# A nanobody against a Rokubacteria PARP-type domain

The target was a PARP-type domain-containing protein from a Candidatus Rokubacteria bacterium.

Target sequence: MDEDVARQLIHQKLHEGRLPRSRAVDIWVAPGDGQVCDGCGTAIARKQQIVWGIATRDRTSLQFHEDCFQIWDAERLVLAPREPDGGKSPA

Starting nanobody, numbered sequentially along the chain: EVQLVESGGGLVQPGGSLRLSCAASGRTSGIYASGWFRQAPGKGRELVASIRISTGDTYYPDSVEGRFTISRDNAKRMVYLQMNSLRAEDTAVYYCAALVKTRPLEAITYWGQGTQVTVSS

Structure prediction before any mutation:
Amino acid sequence: MDEDVARQLIHQKLHEGRLPRSRAVDIWVAPGDGQVCDGCGTAIARKQQIVWGIATRDRTSLQFHEDCFQIWDAERLVLAPREPDGGKSPA
Amino acid sequence: EVQLVESGGGLVQPGGSLRLSCAASGRTSGIYASGWFRQAPGKGRELVASIRISTGDTYYPDSVEGRFTISRDNAKRMVYLQMNSLRAEDTAVYYCAALVKTRPLEAITYWGQGTQVTVSS
């Protein structure tokens, strides 16, 4: 997967609230079996790793390519926690 | 190393119950979380229950919450999944899993072989 494309998709999903911003706990790993990655939306092949986690505050289970998990975990921290009402968020 | 062996799968009618068991052996003292996953035909494996050993905190996705209960017996090195009010969509191979922390940022996931649960309707 092209990392720049995956990062863009994950960033957009985070901005739209389609991915949680809380950290994941209880990180489970296995070879993929064709599952759809919650980050980039493409299949996680058998030669790749699937990563599951549980987002703490959202109580949502997540499944990612290993690289997409790392991207999501970094990108969720970069987003402003909550834009001030007088900020520029509408722009 | 950790070995996990599931048992208790079988055929059950809709609305019925089953209790799955997972026996852990080997270096089990490092297990910090246990879980149950399932894989229905043609679908990917999914988490259906987990328990954090230190806190007892549990997690269930909405599809099974209120019907499935994970529990453990550390003295017997057993983890259980009580499945009630079973539905056709619960038909799957169920896998026991354990997380063993090797370093602060690293963990190893151990998997069992799976046990088949079939809910006929």

All structures and outcomes here were computed predictions, and none was tested experimentally.

## The CDRs and the surface around target Trp28

The first trial swapped Ser34 to Glu and Gly35 to Asp in CDR1; the binder was now predicted to bind far less readily. Both original residues grazed target Trp28, and the variant found no reliable pose. Two carboxylates were probably hard to bury beside an indole. The starting design remained the template, the best design so far.

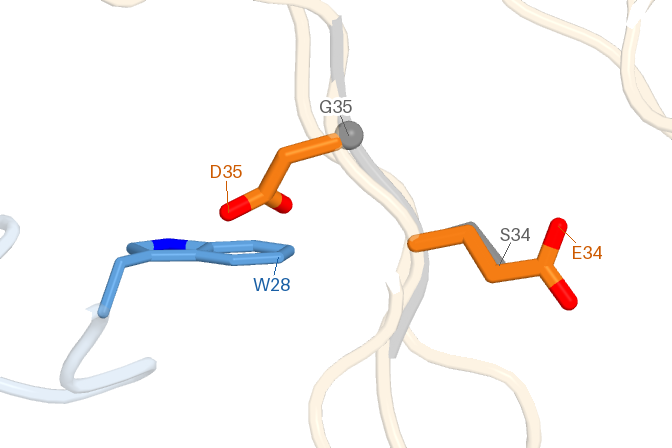
Ser34 to Glu and Gly35 to Asp on the earlier pose, near target Trp28, with old side chains gray, new ones orange and target residues blue. Dashes in these pictures mark polar contacts in a single prediction; the text goes by what most predictions agree on, which may be fewer bonds.

For Ser34 to Gly with CDR2's Tyr59 to Arg, expected binding was on par with the template's, so neither was kept. Tyr59 had lain against target Ile54, Arg59 and Ser61, hydrogen-bonding to the Ser61 backbone. The new arginine formed a salt bridge with target Asp26 while binder Arg52 lost its own, suggesting an even trade.

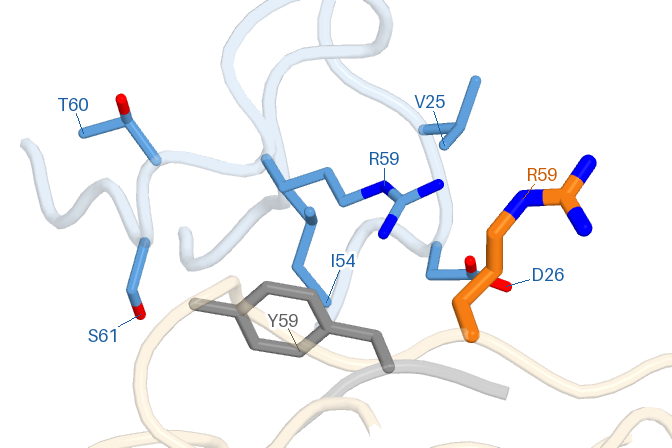
Tyr59 to Arg, with target Val25, Asp26, Ile54, Arg59, Thr60 and Ser61.

Introduced together, Ser50 to Tyr in CDR2 and Leu99 to Ile in CDR3 severely impaired predicted binding. Leu99 had covered target Asp26, Ile27 and Trp28, with Ser50 at the edge of that patch. No dependable pose emerged, perhaps because the ring or the branched isoleucine crowded the site.

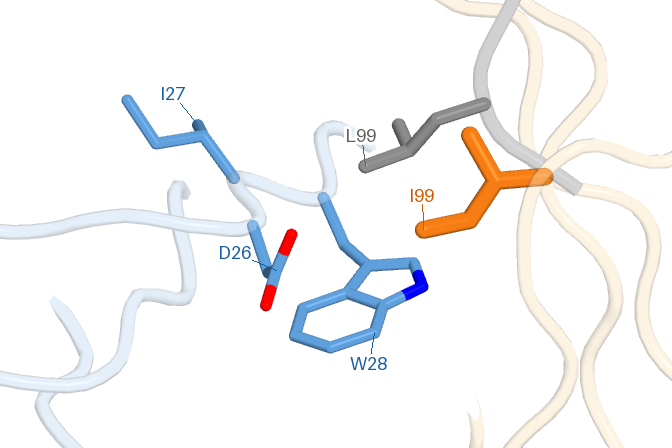
Leu99 to Ile, with target Asp26, Ile27 and Trp28.

With Gly56 to Asp in CDR2 and Ile108 to Asp in CDR3, the result was a gain in modelled binding. Neither position touched the target steadily, before or after, but binder Asp57 acquired a salt bridge to target Arg59. The benefit may have been indirect, and could not be assigned to either swap. Both entered the template.

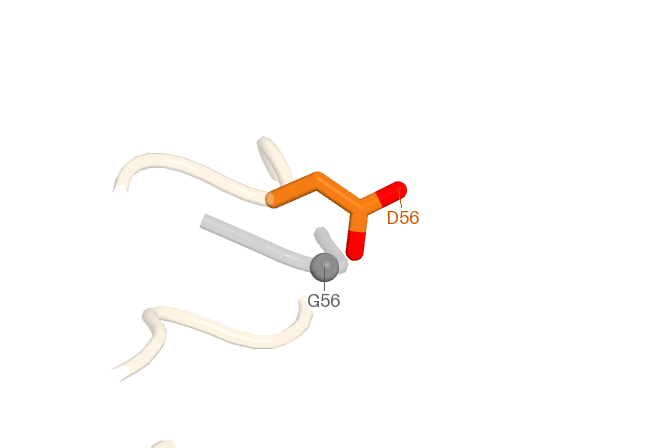
Gly56 to Asp, with no target residue close enough to draw.

## Along the target backbone at Ile27, Val29 and Ser61

Next came Ala33 to Val in CDR1 and Leu99 to His; the binder was predicted to bind much less readily. Valine extended alanine's contact with target Trp28 to Asp26, and histidine bonded to the target's Ile27 backbone. However, binder Thr109 and Trp111 lost their hydrogen bonds to the target's Val29 backbone, which plausibly outweighed those additions.

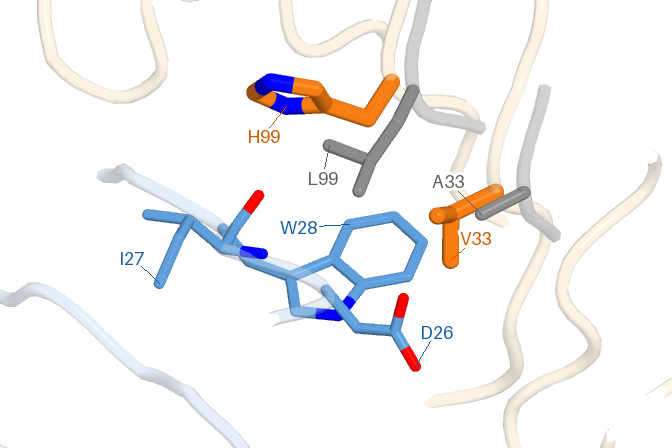
Leu99 to His and Ala33 to Val, with target Asp26, Ile27 and Trp28.

For Thr58 to Tyr in CDR2 with Leu105 to Ile in CDR3, expected binding roughly matched the template's, and neither was adopted. Position 58 bonded to target Arg59 through its own backbone, which tyrosine preserved, while 105 had no steady contact either way. Binder Asp57's salt bridge disappeared at little apparent cost.

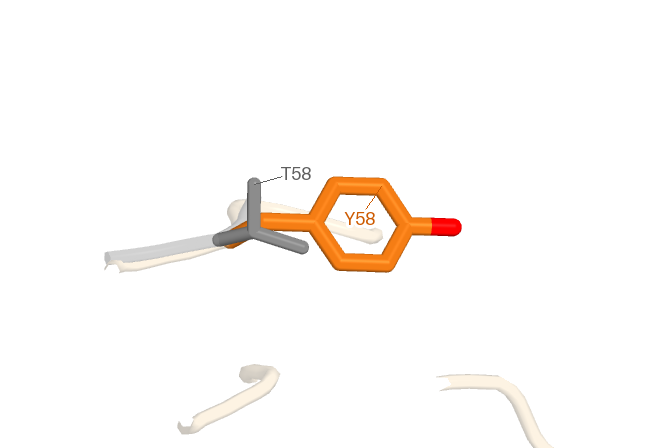
Thr58 to Tyr, with no target residue near enough to show.

When Ala33 to Val was paired with Leu99 to Ser, predicted binding improved, and both were carried forward. Serine gave up leucine's packing and bonded to the target's Ile27 backbone, as did binder Tyr32, while the bonds to target Val29 survived. Only position 99 distinguished this from the histidine variant, so the smaller side chain probably reached Ile27 without disturbing its neighbours.

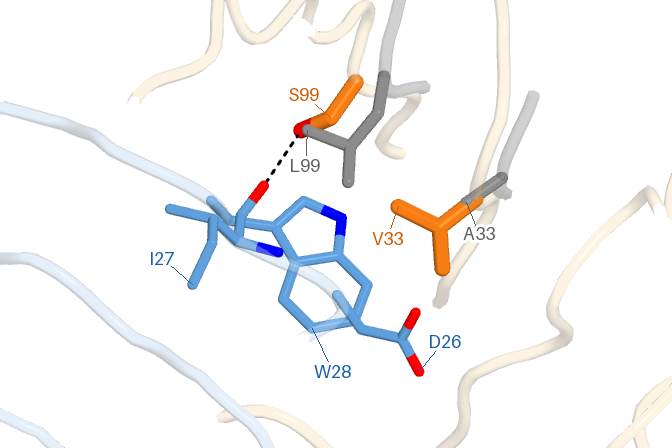
Leu99 to Ser and Ala33 to Val, with target Asp26, Ile27 and Trp28.

Tyr59 to Ser with Ser99 to Phe gave a large loss in computed binding relative to the new template. The variant could not be placed reliably. Serine lacked the ring that had spanned target Ile54 and Arg59 through Ser61, and phenylalanine lacked a hydroxyl for target Ile27, so either could have been responsible.

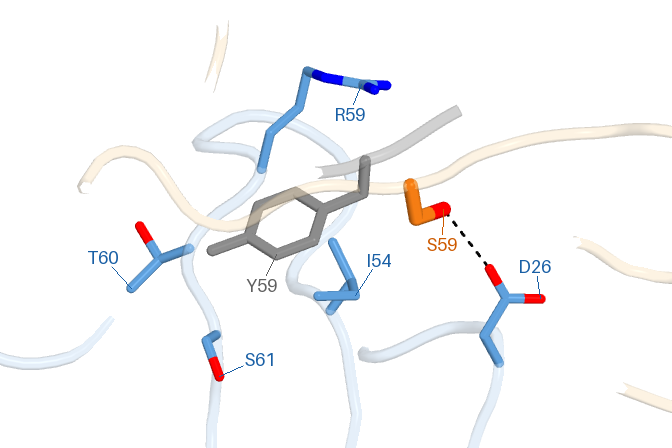
Tyr59 to Ser, with target Asp26, Ile54, Arg59, Thr60 and Ser61.

The next trial swapped Tyr32 to Phe and Gly35 to Gln in CDR1; the binder was predicted to engage far less readily. No convincing pose remained. Phenylalanine may have forfeited tyrosine's bond to the target's Ile27 backbone, and glutamine probably needed more room than existed beside target Trp28.

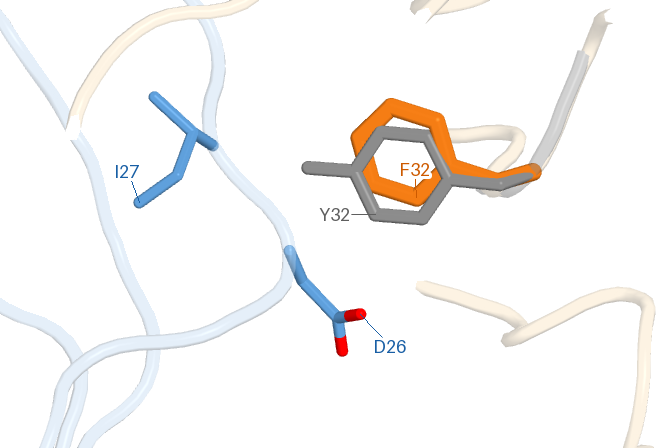
Tyr32 to Phe on the earlier pose, with target Asp26 and Ile27.

For Tyr59 to His with CDR3's Thr109 to Met, expected binding was far weaker than the template's. Histidine retained only the contact with target Ile54, losing the hydrogen bonds to Ser61. Methionine still lay against target Trp28 and Val29 but lost threonine's bond to the backbone, and binder Ser99 let go of target Ile27. Packing apparently could not replace these polar anchors.

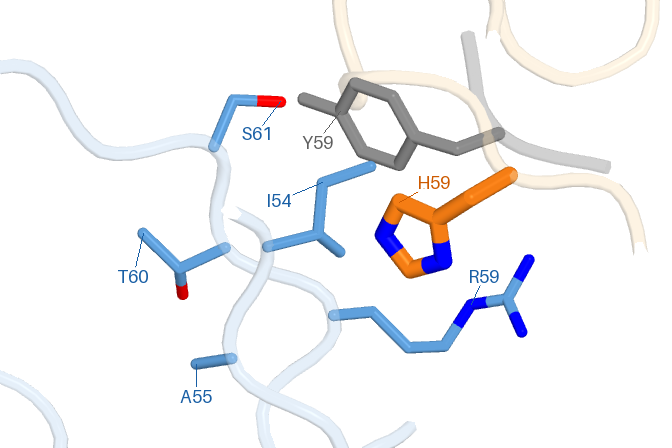
Tyr59 to His, with target Ile54, Ala55, Arg59, Thr60 and Ser61.

## The Trp28 pocket and its rim

Introducing Gly35 to Ser and Leu105 to Tyr sharply impaired modelled binding. In this template Leu105 rested on target Phe69 and Asp73, while Gly35 skimmed target Trp28. Either enlargement might have caused crowding, but there was no trustworthy pose to check.

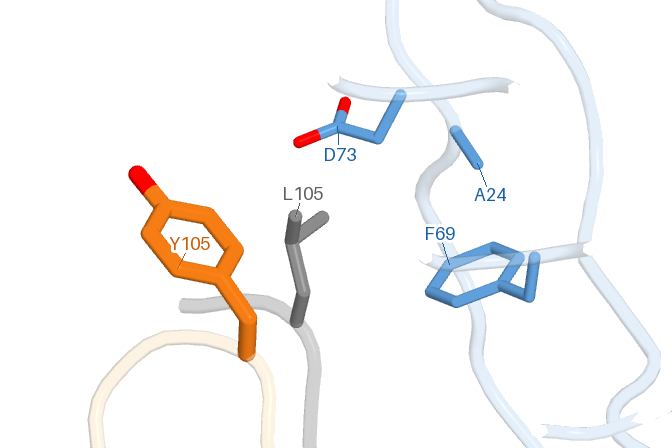
Leu105 to Tyr on the earlier pose, with target Ala24, Phe69 and Asp73.

With Ala97 to Val and Ala107 to Pro in CDR3, the result was a loss in predicted binding. Valine pressed more closely on target Trp28, and proline added target Val29 to alanine's contact with Ile27. Meanwhile binder Tyr32 stopped packing against target Asp26, and binder Leu105 left target Asp73, so the extra bulk may have shifted the loops.

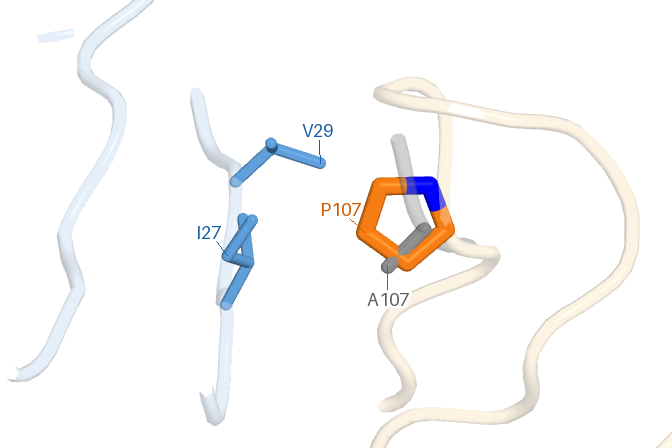
Ala107 to Pro, with target Ile27 and Val29.

After Ser34 to Arg and CDR2's Arg52 to Asn, the binder was expected to bind far less readily. It had no well-defined pose. Neutral asparagine could not maintain the salt bridge to target Asp26, and a long, charged arginine may have fitted poorly where serine had brushed target Trp28.

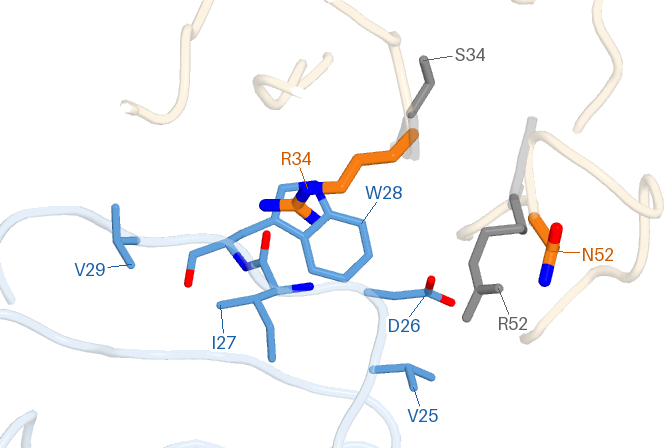
Arg52 to Asn and Ser34 to Arg on the earlier pose, with target Val25 through Val29.

For Tyr32 to Trp with Gly35 to Gln, predicted binding was again far weaker than the template's. The pose was uncertain, leaving the fate of position 32's contacts with target Asp26 and Ile27 unknown. Every variant that enlarged Gly35 had fared badly, which pointed to tight space there, although that swap was never made alone.

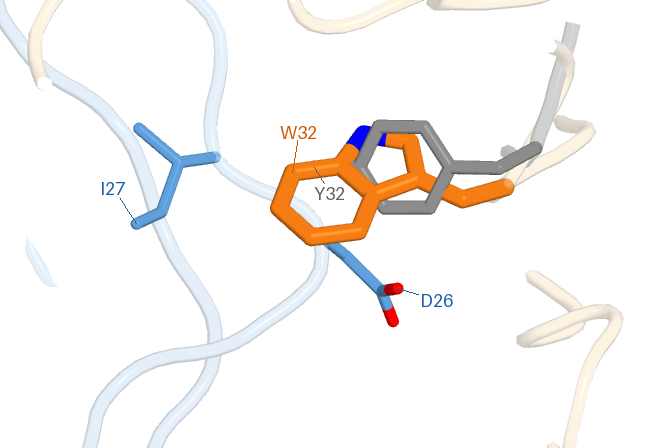
Tyr32 to Trp, with target Asp26 and Ile27.

Placed in CDR2, Ser50 to Phe and Thr58 to Trp greatly impaired computed binding. Phenylalanine reached target Asp26 and Ile54 as well as serine's partner Trp28, and position 58 kept its backbone bond. But binder Leu47 and Thr109 came off Trp28, and binder Tyr59 lost a hydrogen bond to target Ser61, suggesting that the new ring at 50 acted as a wedge.

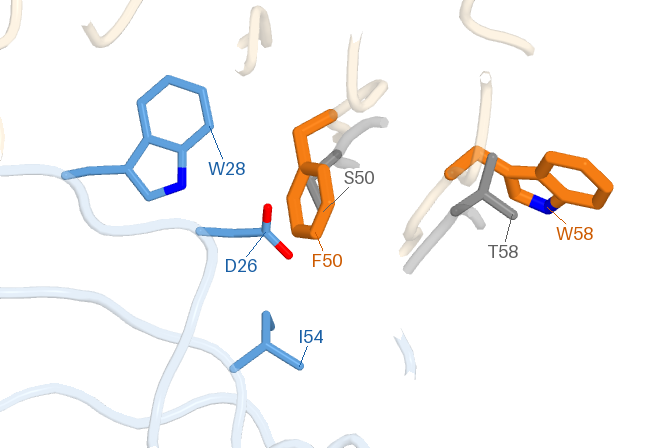
Ser50 to Phe and Thr58 to Trp, with target Asp26, Trp28 and Ile54.

## The loops facing the target's helix and strands

Tyr32 to Lys with Leu105 to Gly gave a gain in predicted binding, and both joined the template. Lysine abandoned tyrosine's contacts with target Asp26 and Ile27, while glycine left target Phe69 and Asp73 and only grazed Val29 and Glu66. Binder Ala97 and Ser99 now settled against target Trp28. Relaxing the rim may have helped seat the centre, though the contacts did not fully explain the gain.

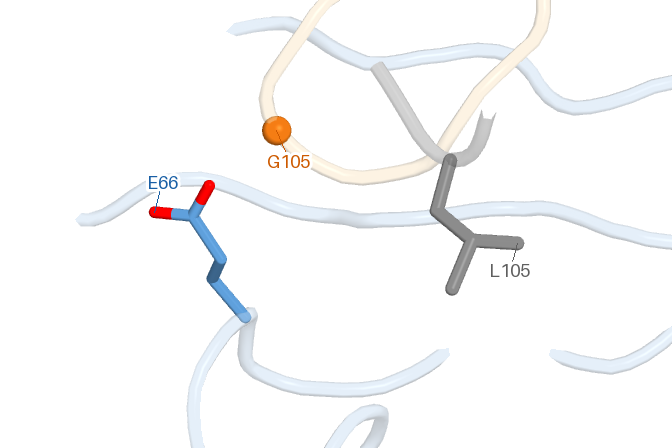
Leu105 to Gly, with the old binder laid onto the new pose, near target Glu66.

Then came Thr102 to Asn and Thr109 to Val in CDR3; the binder was predicted to bind less readily. Asparagine turned a glancing contact with target Ile27 into a bond to its backbone. Valine, shaped like threonine but without the hydroxyl, touched target Trp28 and Val29 yet lost the bond to the Val29 backbone, which seemed to matter more.

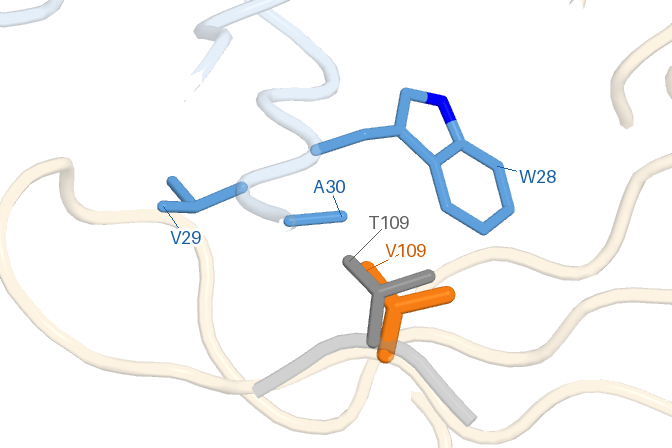
Thr109 to Val, with target Trp28, Val29 and Ala30.

For Ser50 to Asp with Tyr59 to Phe, expected binding fell far below the template's. Where serine had made only light contact, aspartate hydrogen-bonded to target Trp28 but brought its negative charge close to target Asp26. Phenylalanine still covered target Ile54 and Ser61 but lost the bond to the Ser61 backbone. Repulsion and the missing hydroxyl were both plausible causes.

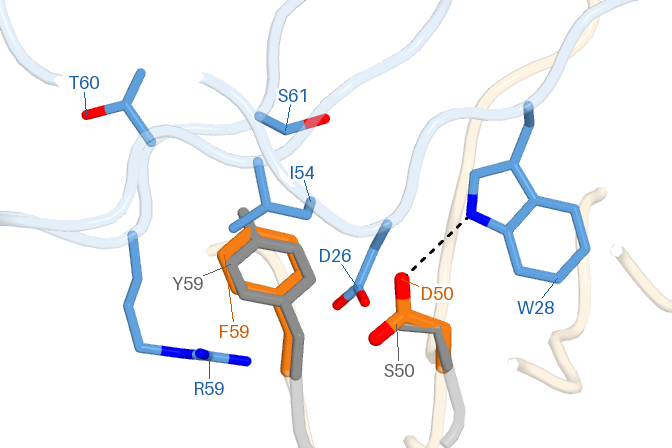
Tyr59 to Phe and Ser50 to Asp, with target Asp26, Trp28, Ile54 and Arg59 through Ser61.

## The whole interface

The best design carried Tyr32 to Lys, Ala33 to Val, Gly56 to Asp, Leu99 to Ser, Leu105 to Gly and Ile108 to Asp. It was predicted to bind far better than the starting nanobody, through a confidently modelled interface.

Final sequence: EVQLVESGGGLVQPGGSLRLSCAASGRTSGIKVSGWFRQAPGKGRELVASIRISTDDTYYPDSVEGRFTISRDNAKRMVYLQMNSLRAEDTAVYYCAASVKTRPGEADTYWGQGTQVTVSS

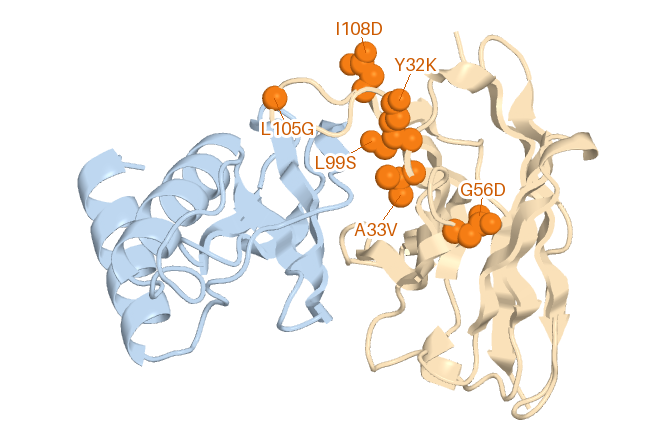
The final complex, with the target pale blue, the binder pale orange and side chains that differ from the start as orange spheres.

The predictions favored a binder that enclosed target Trp28 with framework Phe37 and compact side chains at Val33, Ala97, Ser99 and Thr109. Binder Phe37 and Trp111 also covered target Trp52. Around this core they favored hydroxyl-bearing residues bonded to the target's backbone: Ser99 with Ile27, Thr109 with Val29, and Tyr59 with Ser61, its ring resting on target Ile54. Binder Arg52 supplied a positive partner for target Asp26, and binder Gln39 a hydrogen bond for target Asp33.

Because swaps came in pairs, most single-position preferences remained inferences. On that footing, the predictions favored keeping binder positions 34, 35, 50 and 99 small, avoiding negative charge beside target Asp26, and preserving the hydroxyls at 59 and 109. Rim contacts at 32 and 105 appeared dispensable, and added packing did not pay when it came at the cost of hydrogen bonds to the target's backbone.